# Shaping a minibinder against toxin YhaV

A tryptophan in a loop near the C-terminus of toxin YhaV marks one edge of this binding site, which continues across the target's helices and N-terminal strand. An 87-residue minibinder meets it mainly with two helices. Nothing here is measured: every structure and every effect on binding is a prediction.

Target sequence: MQRHGWVLLFHECIVEQLQKLHAAAGRAERNDPKGFERNANVKLFRALSQLILETVPSDPARDEYRQGNTLGPAYRHWRRAKVGRRFRLFFRYDSKAKTIVFAWVNDEQTLRSAGSKSDPYAMFEKMLERGNPPDDWDSLVAASRSDWSTQEKR

Starting binder: FSDLLAQIYRLQKAVVALLRGPVVGNERLSEKAFAIFDATGALYERVEEDDAADLGEGERRRLRREYERAIGEIRRALRELQREVAQ

Folding the sequences together gives this model.
Amino acid sequence: MQRHGWVLLFHECIVEQLQKLHAAAGRAERNDPKGFERNANVKLFRALSQLILETVPSDPARDEYRQGNTLGPAYRHWRRAKVGRRFRLFFRYDSKAKTIVFAWVNDEQTLRSAGSKSDPYAMFEKMLERGNPPDDWDSLVAASRSDWSTQEKR
Amino acid sequence: FSDLLAQIYRLQKAVVALLRGPVVGNERLSEKAFAIFDATGALYERVEEDDAADLGEGERRRLRREYERAIGEIRRALRELQREVAQ
């Protein structure tokens, strides 16, 4: 899919996360049909949808997405968008390919404690060091897809 | 305006479900889905902002009618898109 001239891809790591969030937002709606829009998961679903489908593709190069050396000096090319105080959406883009890859968002269990195992930046850095998501652009794209439904190829 | 916000969210959730997969690879259907997504986002923000405002009774009633009309238009566009996707 494309938005604002950018191809949007979703790495395998984030696909499952978005599906789980959609299910959680659905449970909140069923549990409180008249007040669910104030639920944290519903708010996160709306915020991530807006970031992924509009705000990031409108300009993925925004200075506010730069994280500097927070993932370590080898990973400065990774960007992140902040959602409130607690969530970070990690992505990369390539201007030559006009492609954005959304890779990962932290969950509530990785919140709180800068520099701890629960820290989103520490967690994502470890994921990168282990090669999932891959840091190599071609490998990252090869492990990504345009569709983020539950259905796999086969 | 909580009831309106809930209605707009349900429309946004439904169009996001199309954008997740069913319209992928179809440029024309994707453009329609993004237009609906943008409309739901913009309307949600307007309603949320006005819900927080200290508005007079007459102005609230006028805005509610305007918002209900906008919601109806988005709902019709979404239903039409859903039919096209099902074809």

All changes are in the binder, and the residues they contact belong to the target. Each design is built on the baseline, the best design so far, and compared with it.

## Phe37Asn

Q: Would you expect Phe37Asn to help this binder engage the target?

A: No, it should hinder engagement severely. Phe37, on helix 2, rests against Ser49, Gln50 and Leu53, and with asparagine there the model finds no reliable pose. A small amide probably cannot replace the ring's nonpolar surface.

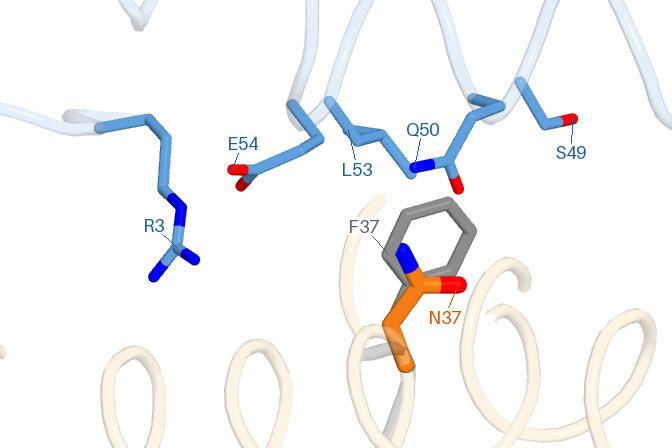
Phe37Asn beside target Ser49, Gln50 and Leu53, with the old side chain gray, the new one orange and the target's residues blue. Only one of the repeated predictions is pictured each time, with dashes for its possible hydrogen bonds; only those that persist from model to model count as bonds in the text.

## Ser2Asp/Val16Tyr

Q: True or false: is Ser2Asp/Val16Tyr predicted to bind less tightly than the baseline?

A: True, far less tightly, with no convincing pose. On helix 1, Ser2 hydrogen-bonds to Glu37 and Arg38, while Val16 lies against Phe45 and Trp148. Aspartate may repel Glu37, or tyrosine may crowd the aromatic rings.

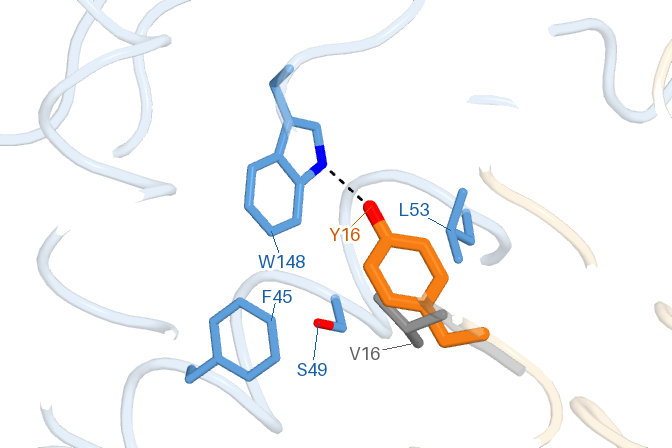
Val16Tyr near target Phe45 and Trp148.

## Lys13Ile/Gly41Asn

Q: Is Lys13Ile/Gly41Asn a stronger or weaker binder than the baseline?

A: Stronger, by prediction, and it becomes the baseline. On helix 1, Lys13 touches His22 and Phe45 and forms a salt bridge with Glu29. Ile13 trades these for packing against Ala25 and Phe36 and a backbone hydrogen bond to His22. On helix 2, Asn41 hydrogen-bonds to Gln50, where glycine has no lasting contact. Either the nonpolar packing or the added polar bonds could explain the gain.

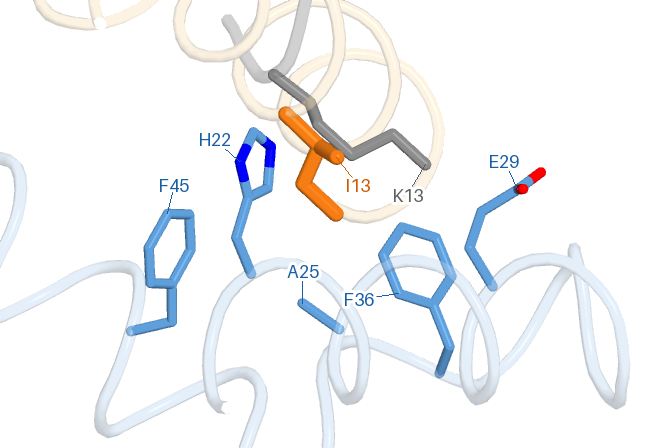
Lys13Ile among target His22, Ala25, Glu29, Phe36 and Phe45.

## Tyr9Leu/Thr40Ile

Q: How would you characterise the effect of Tyr9Leu/Thr40Ile on binding?

A: Favourable: predicted binding improves, and both changes enter the baseline. Leu9, on helix 1, keeps tyrosine's contacts with Phe36, Val42 and Arg46 and adds Glu37, while the binder's Ile13 shifts from Phe36 to Phe45. Shedding the hydroxyl may suit this largely nonpolar patch. Neither residue at position 40, on helix 2, steadily touches the target, though an indirect contribution is possible.

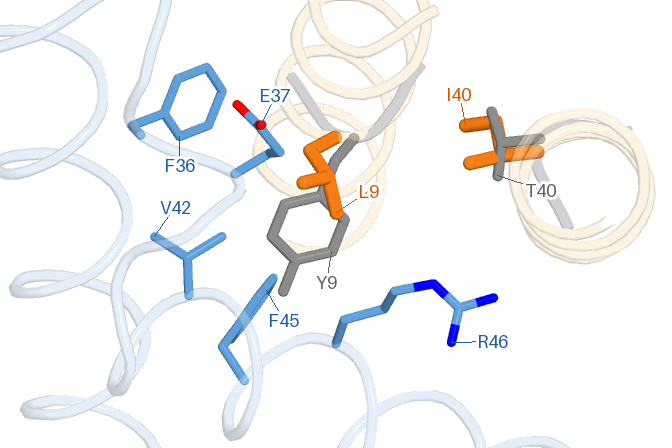
Tyr9Leu/Thr40Ile, with target Phe36, Glu37, Val42 and Arg46.

## Leu9Glu/Phe34Ala

Q: Would you expect Leu9Glu/Phe34Ala to help engagement?

A: No, it should hinder it badly, and no dependable pose emerges. Glutamate would bring a charge into Leu9's patch beside Glu37. Alanine removes the helix 2 ring that covers Met1, Arg3 and Leu53. Either could be responsible.

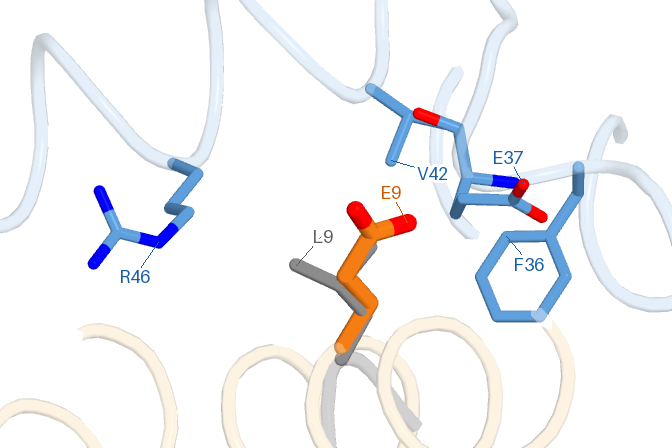
Leu9Glu laid onto the baseline's pose, near target Phe36, Glu37, Val42 and Arg46.

## Arg10Gln/Gly21Asp

Q: True or false: does Arg10Gln/Gly21Asp bind less tightly than the baseline?

A: False; predicted binding is roughly equal, and the baseline stays. Arg10, on helix 1, forms a salt bridge with Glu29 and a hydrogen bond to Pro33's backbone. Glutamine loses both but hydrogen-bonds to Glu29 and touches Phe36, so a neutral donor may suffice. In the loop, Asp21 swaps glycine's backbone bond to Asp147 for contact with Ser149.

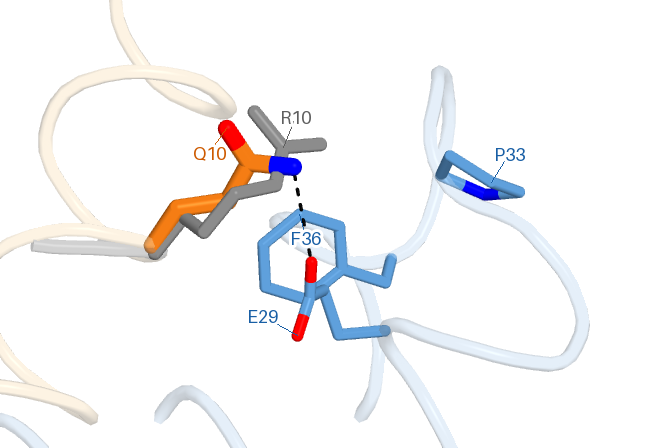
Arg10Gln near target Glu29, Pro33 and Phe36.

## Leu5Asn/Ala6Asp

Q: Is Leu5Asn/Ala6Asp a stronger or weaker binder?

A: Neither; it is modelled about on par and is not kept. Early in helix 1, Asn5 leans on Glu37, which leucine only grazes. Ala6 touches just Phe36, whereas Asp6 spans Lys34 to Glu37 and hydrogen-bonds to that loop's backbone. The cost of stripping water from polar groups may offset the new bonds.

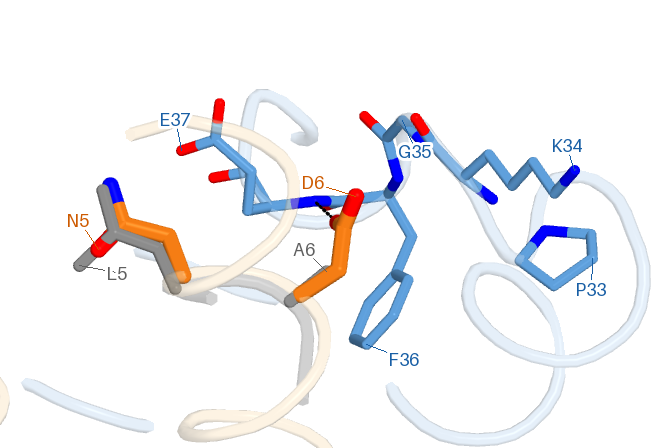
Leu5Asn/Ala6Asp beside target Lys34, Gly35, Phe36 and Glu37.

## Tyr44Phe

Q: How would you characterise the effect of Tyr44Phe?

A: Neutral: predicted binding is essentially unaltered, and Tyr44 stays. Both rings lie against Arg46 from helix 2, suggesting that the hydroxyl adds little.

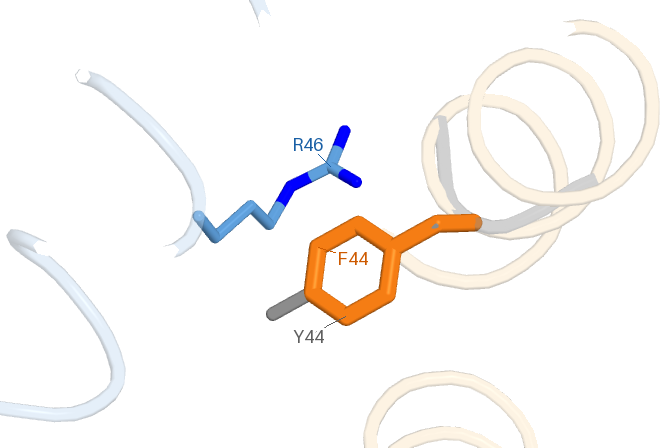
Tyr44Phe beside target Arg46.

## Leu5Tyr

Q: Would you expect Leu5Tyr to help engagement?

A: Yes, it should help, and it joins the baseline. Tyrosine settles against Glu37, which leucine hardly reaches. Asn5 also touches Glu37, without a gain in its paired design, so the ring's breadth may matter. Farther along, the binder's Arg20 gains hydrogen bonds to His22 and Trp148's backbone, while its Leu19 and Gly21 lose backbone bonds to the target.

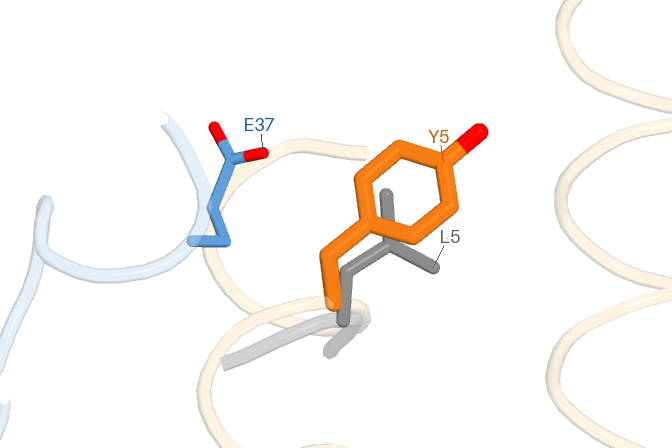
Leu5Tyr beside target Glu37.

## Tyr5Asp/Leu9Ala

Q: True or false: does Tyr5Asp/Leu9Ala bind less tightly than the baseline?

A: True, it is predicted to bind less tightly and is dropped. Asp5 forms a salt bridge with Arg46 but sits close to the like charge of Glu37. Ala9 keeps Phe36 and Arg46 yet loses Glu37 and Val42. Repulsion, thinner packing or both may outweigh the new bridge.

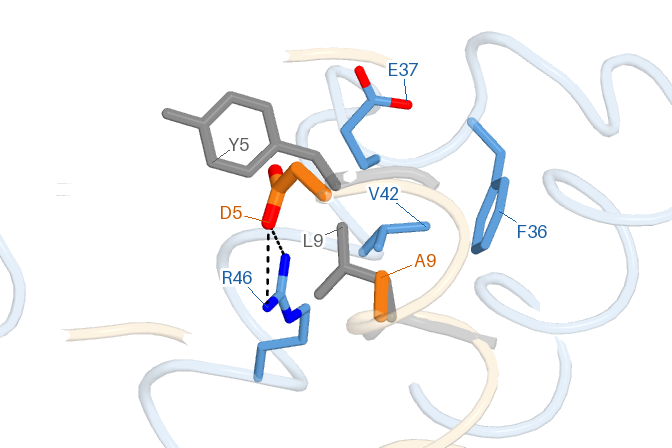
Tyr5Asp/Leu9Ala near target Phe36, Glu37, Val42 and Arg46.

## Arg20Leu

Q: Is Arg20Leu a stronger or weaker binder?

A: Much weaker, the model predicts. At the end of helix 1, Arg20 lies on Trp148 and hydrogen-bonds to His22 and Trp148's backbone. Leucine preserves the backbone-to-backbone bonds with Trp148 and Ser149 and touches Met1, Phe10 and Trp148, but its side chain cannot hydrogen-bond. Arginine's polar tip therefore seems more valuable than extra nonpolar contact.

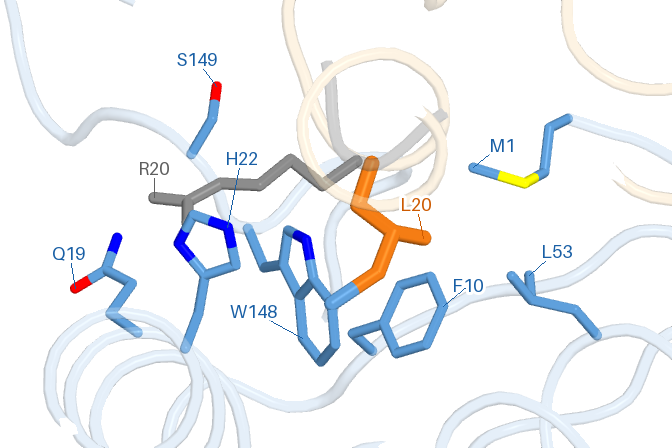
Arg20Leu among target Met1, Phe10, His22, Trp148 and Ser149.

## Arg10Ala/Phe34Met

Q: How would you characterise the effect of Arg10Ala/Phe34Met?

A: Unfavourable: computed binding suffers. Ala10 only brushes Glu29 and Phe36, without arginine's salt bridge or its bond to Pro33. Met34 keeps Arg3 but loses Met1 and Leu53, perhaps for want of a broad ring. The two losses cannot be separated.

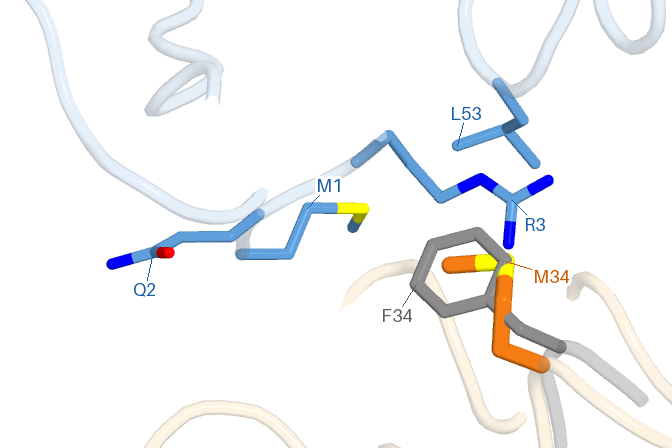
Phe34Met near target Met1, Arg3 and Leu53.

## Leu9Phe

Q: Would you expect Leu9Phe to help engagement?

A: No, predicted engagement seems unaffected, so Leu9 stays. Phenylalanine gives up Glu37 and reaches Ala25, Glu29 and Phe45, but the binder's Ala6 and Arg10 lose touch with Phe36. The ring appears to redistribute packing without improving it.

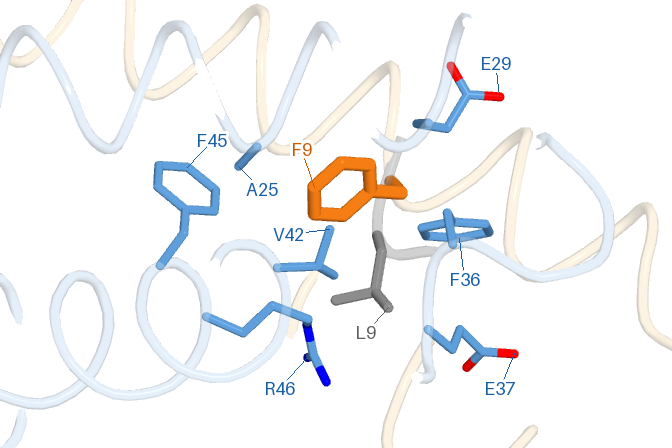
Leu9Phe among target Ala25, Glu29, Phe36, Val42, Phe45 and Arg46.

## Leu9Lys/Leu19Ala

Q: True or false: does Leu9Lys/Leu19Ala bind less tightly than the baseline?

A: True; predicted binding is far weaker, with no trustworthy pose. Lysine would place a positive charge against Phe36 and Val42, near Arg46. Leu19, late in helix 1, makes only glancing contact with Met1 and Leu53. Lysine is thus the likelier cause, though shortening Leu19 could contribute.

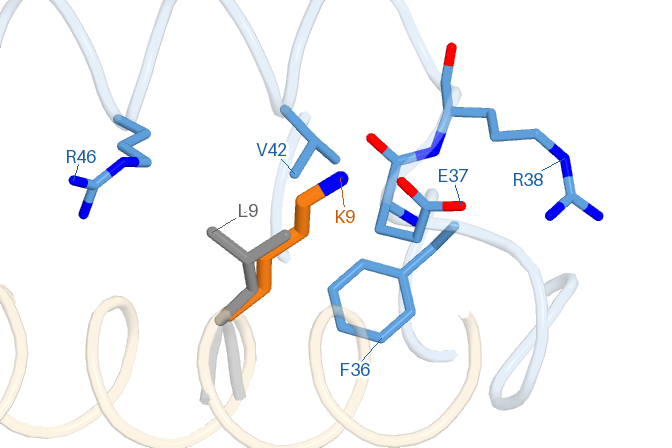
Leu9Lys laid onto the baseline's pose, near target Phe36, Glu37, Val42 and Arg46.

## Ser2Thr

Q: Is Ser2Thr a stronger or weaker binder?

A: Neither; it is predicted to be about on par, and Ser2 stays. Threonine loses serine's hydrogen bond to Glu37 and makes no persistent contact, so this bond at the helix tip looks dispensable.

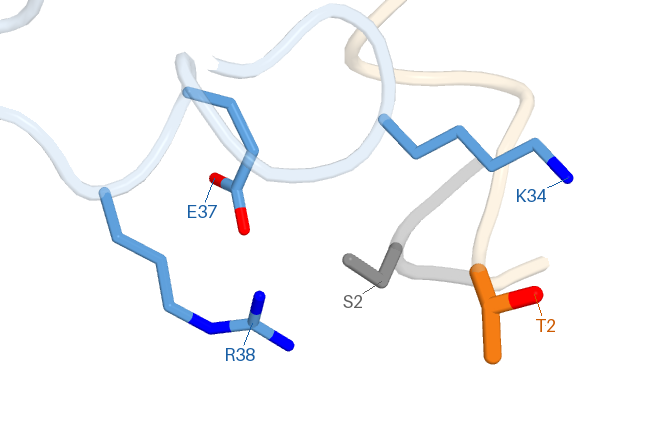
Ser2Thr near target Lys34, Glu37 and Arg38.

## Leu19Ala/Phe34Glu

Q: How would you characterise the effect of Leu19Ala/Phe34Glu?

A: Unfavourable: modelled binding suffers. Ala19 still touches Met1. Glu34 forms a salt bridge with Arg3 but, like methionine, abandons Met1 and Leu53. Charge pairing probably cannot replace the ring's packing, although the alanine may share the blame.

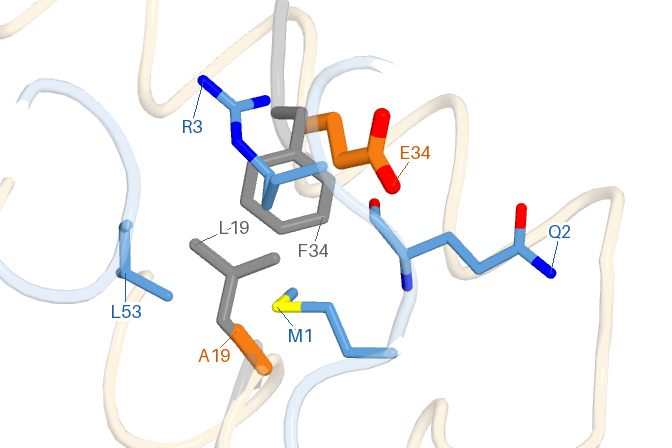
Leu19Ala/Phe34Glu near target Met1, Arg3 and Leu53.

## Ile13Val

Q: Would you expect Ile13Val to help engagement?

A: No, it should hinder it greatly. Valine, one carbon shorter, keeps the contact with Phe45 and the backbone bond to His22 but no longer reaches Ala25. The binder's Gln12 also loses hydrogen bonds to Arg46 and Ser49, and its Ala6 leaves Phe36. Isoleucine may help seat the whole helix, though the contacts only partly explain so large a drop.

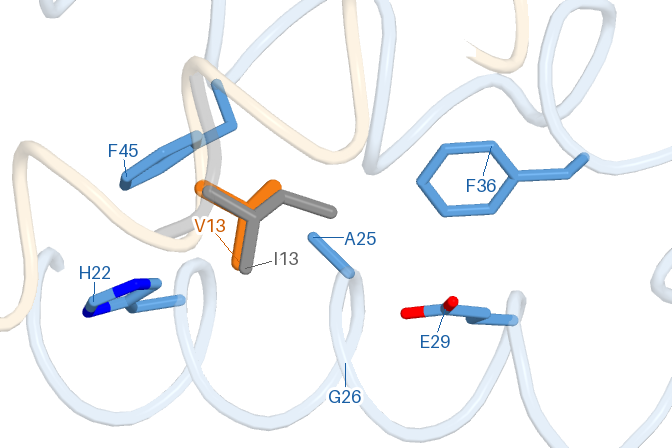
Ile13Val near target His22, Ala25 and Phe45.

## What the target wants

The best design is Leu5Tyr/Tyr9Leu/Lys13Ile/Thr40Ile/Gly41Asn. It has a confidently modelled interface and is predicted to bind far better than the start.

Final binder: FSDLYAQILRLQIAVVALLRGPVVGNERLSEKAFAIFDAINALYERVEEDDAADLGEGERRRLRREYERAIGEIRRALRELQREVAQ

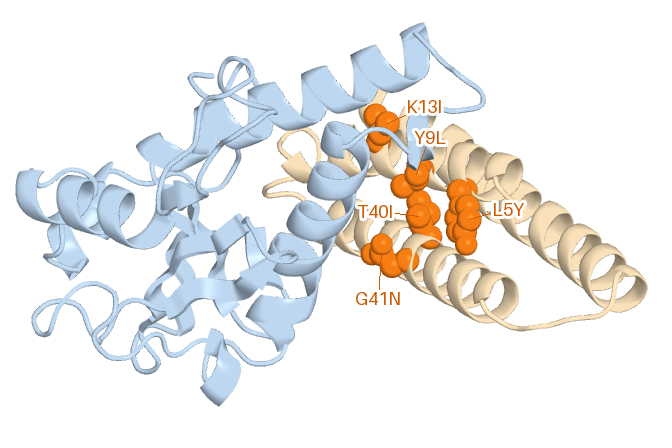
The final complex, with the target pale blue, the binder pale orange and side chains that differ from the start as orange spheres.

On binder helix 1, the predictions favor tyrosine at 5 against the target's Glu37, leucine or phenylalanine at 9 over Phe36 and Val42, isoleucine at 13 against Ala25 and Phe45, and arginine at 20 by His22 and Trp148. Paired changes also suggest keeping a compact valine at 16 and a hydrogen-bond donor at 10, facing Glu29.

On helix 2, they favor phenylalanine at 37 and probably at 34, both against the target's Leu53. Either tyrosine or phenylalanine serves at 44. Asn41, hydrogen-bonded to the target's Arg46 in the final model, arrives in a paired change, so its own contribution is uncertain.

The predictions argue against shortening Ile13, removing Arg20's polar tip or putting a small polar residue at 37. Designs with a charge at 9 or 34 also fare poorly, though always alongside another change. Added contacts alone, even salt bridges, do not ensure better predicted binding.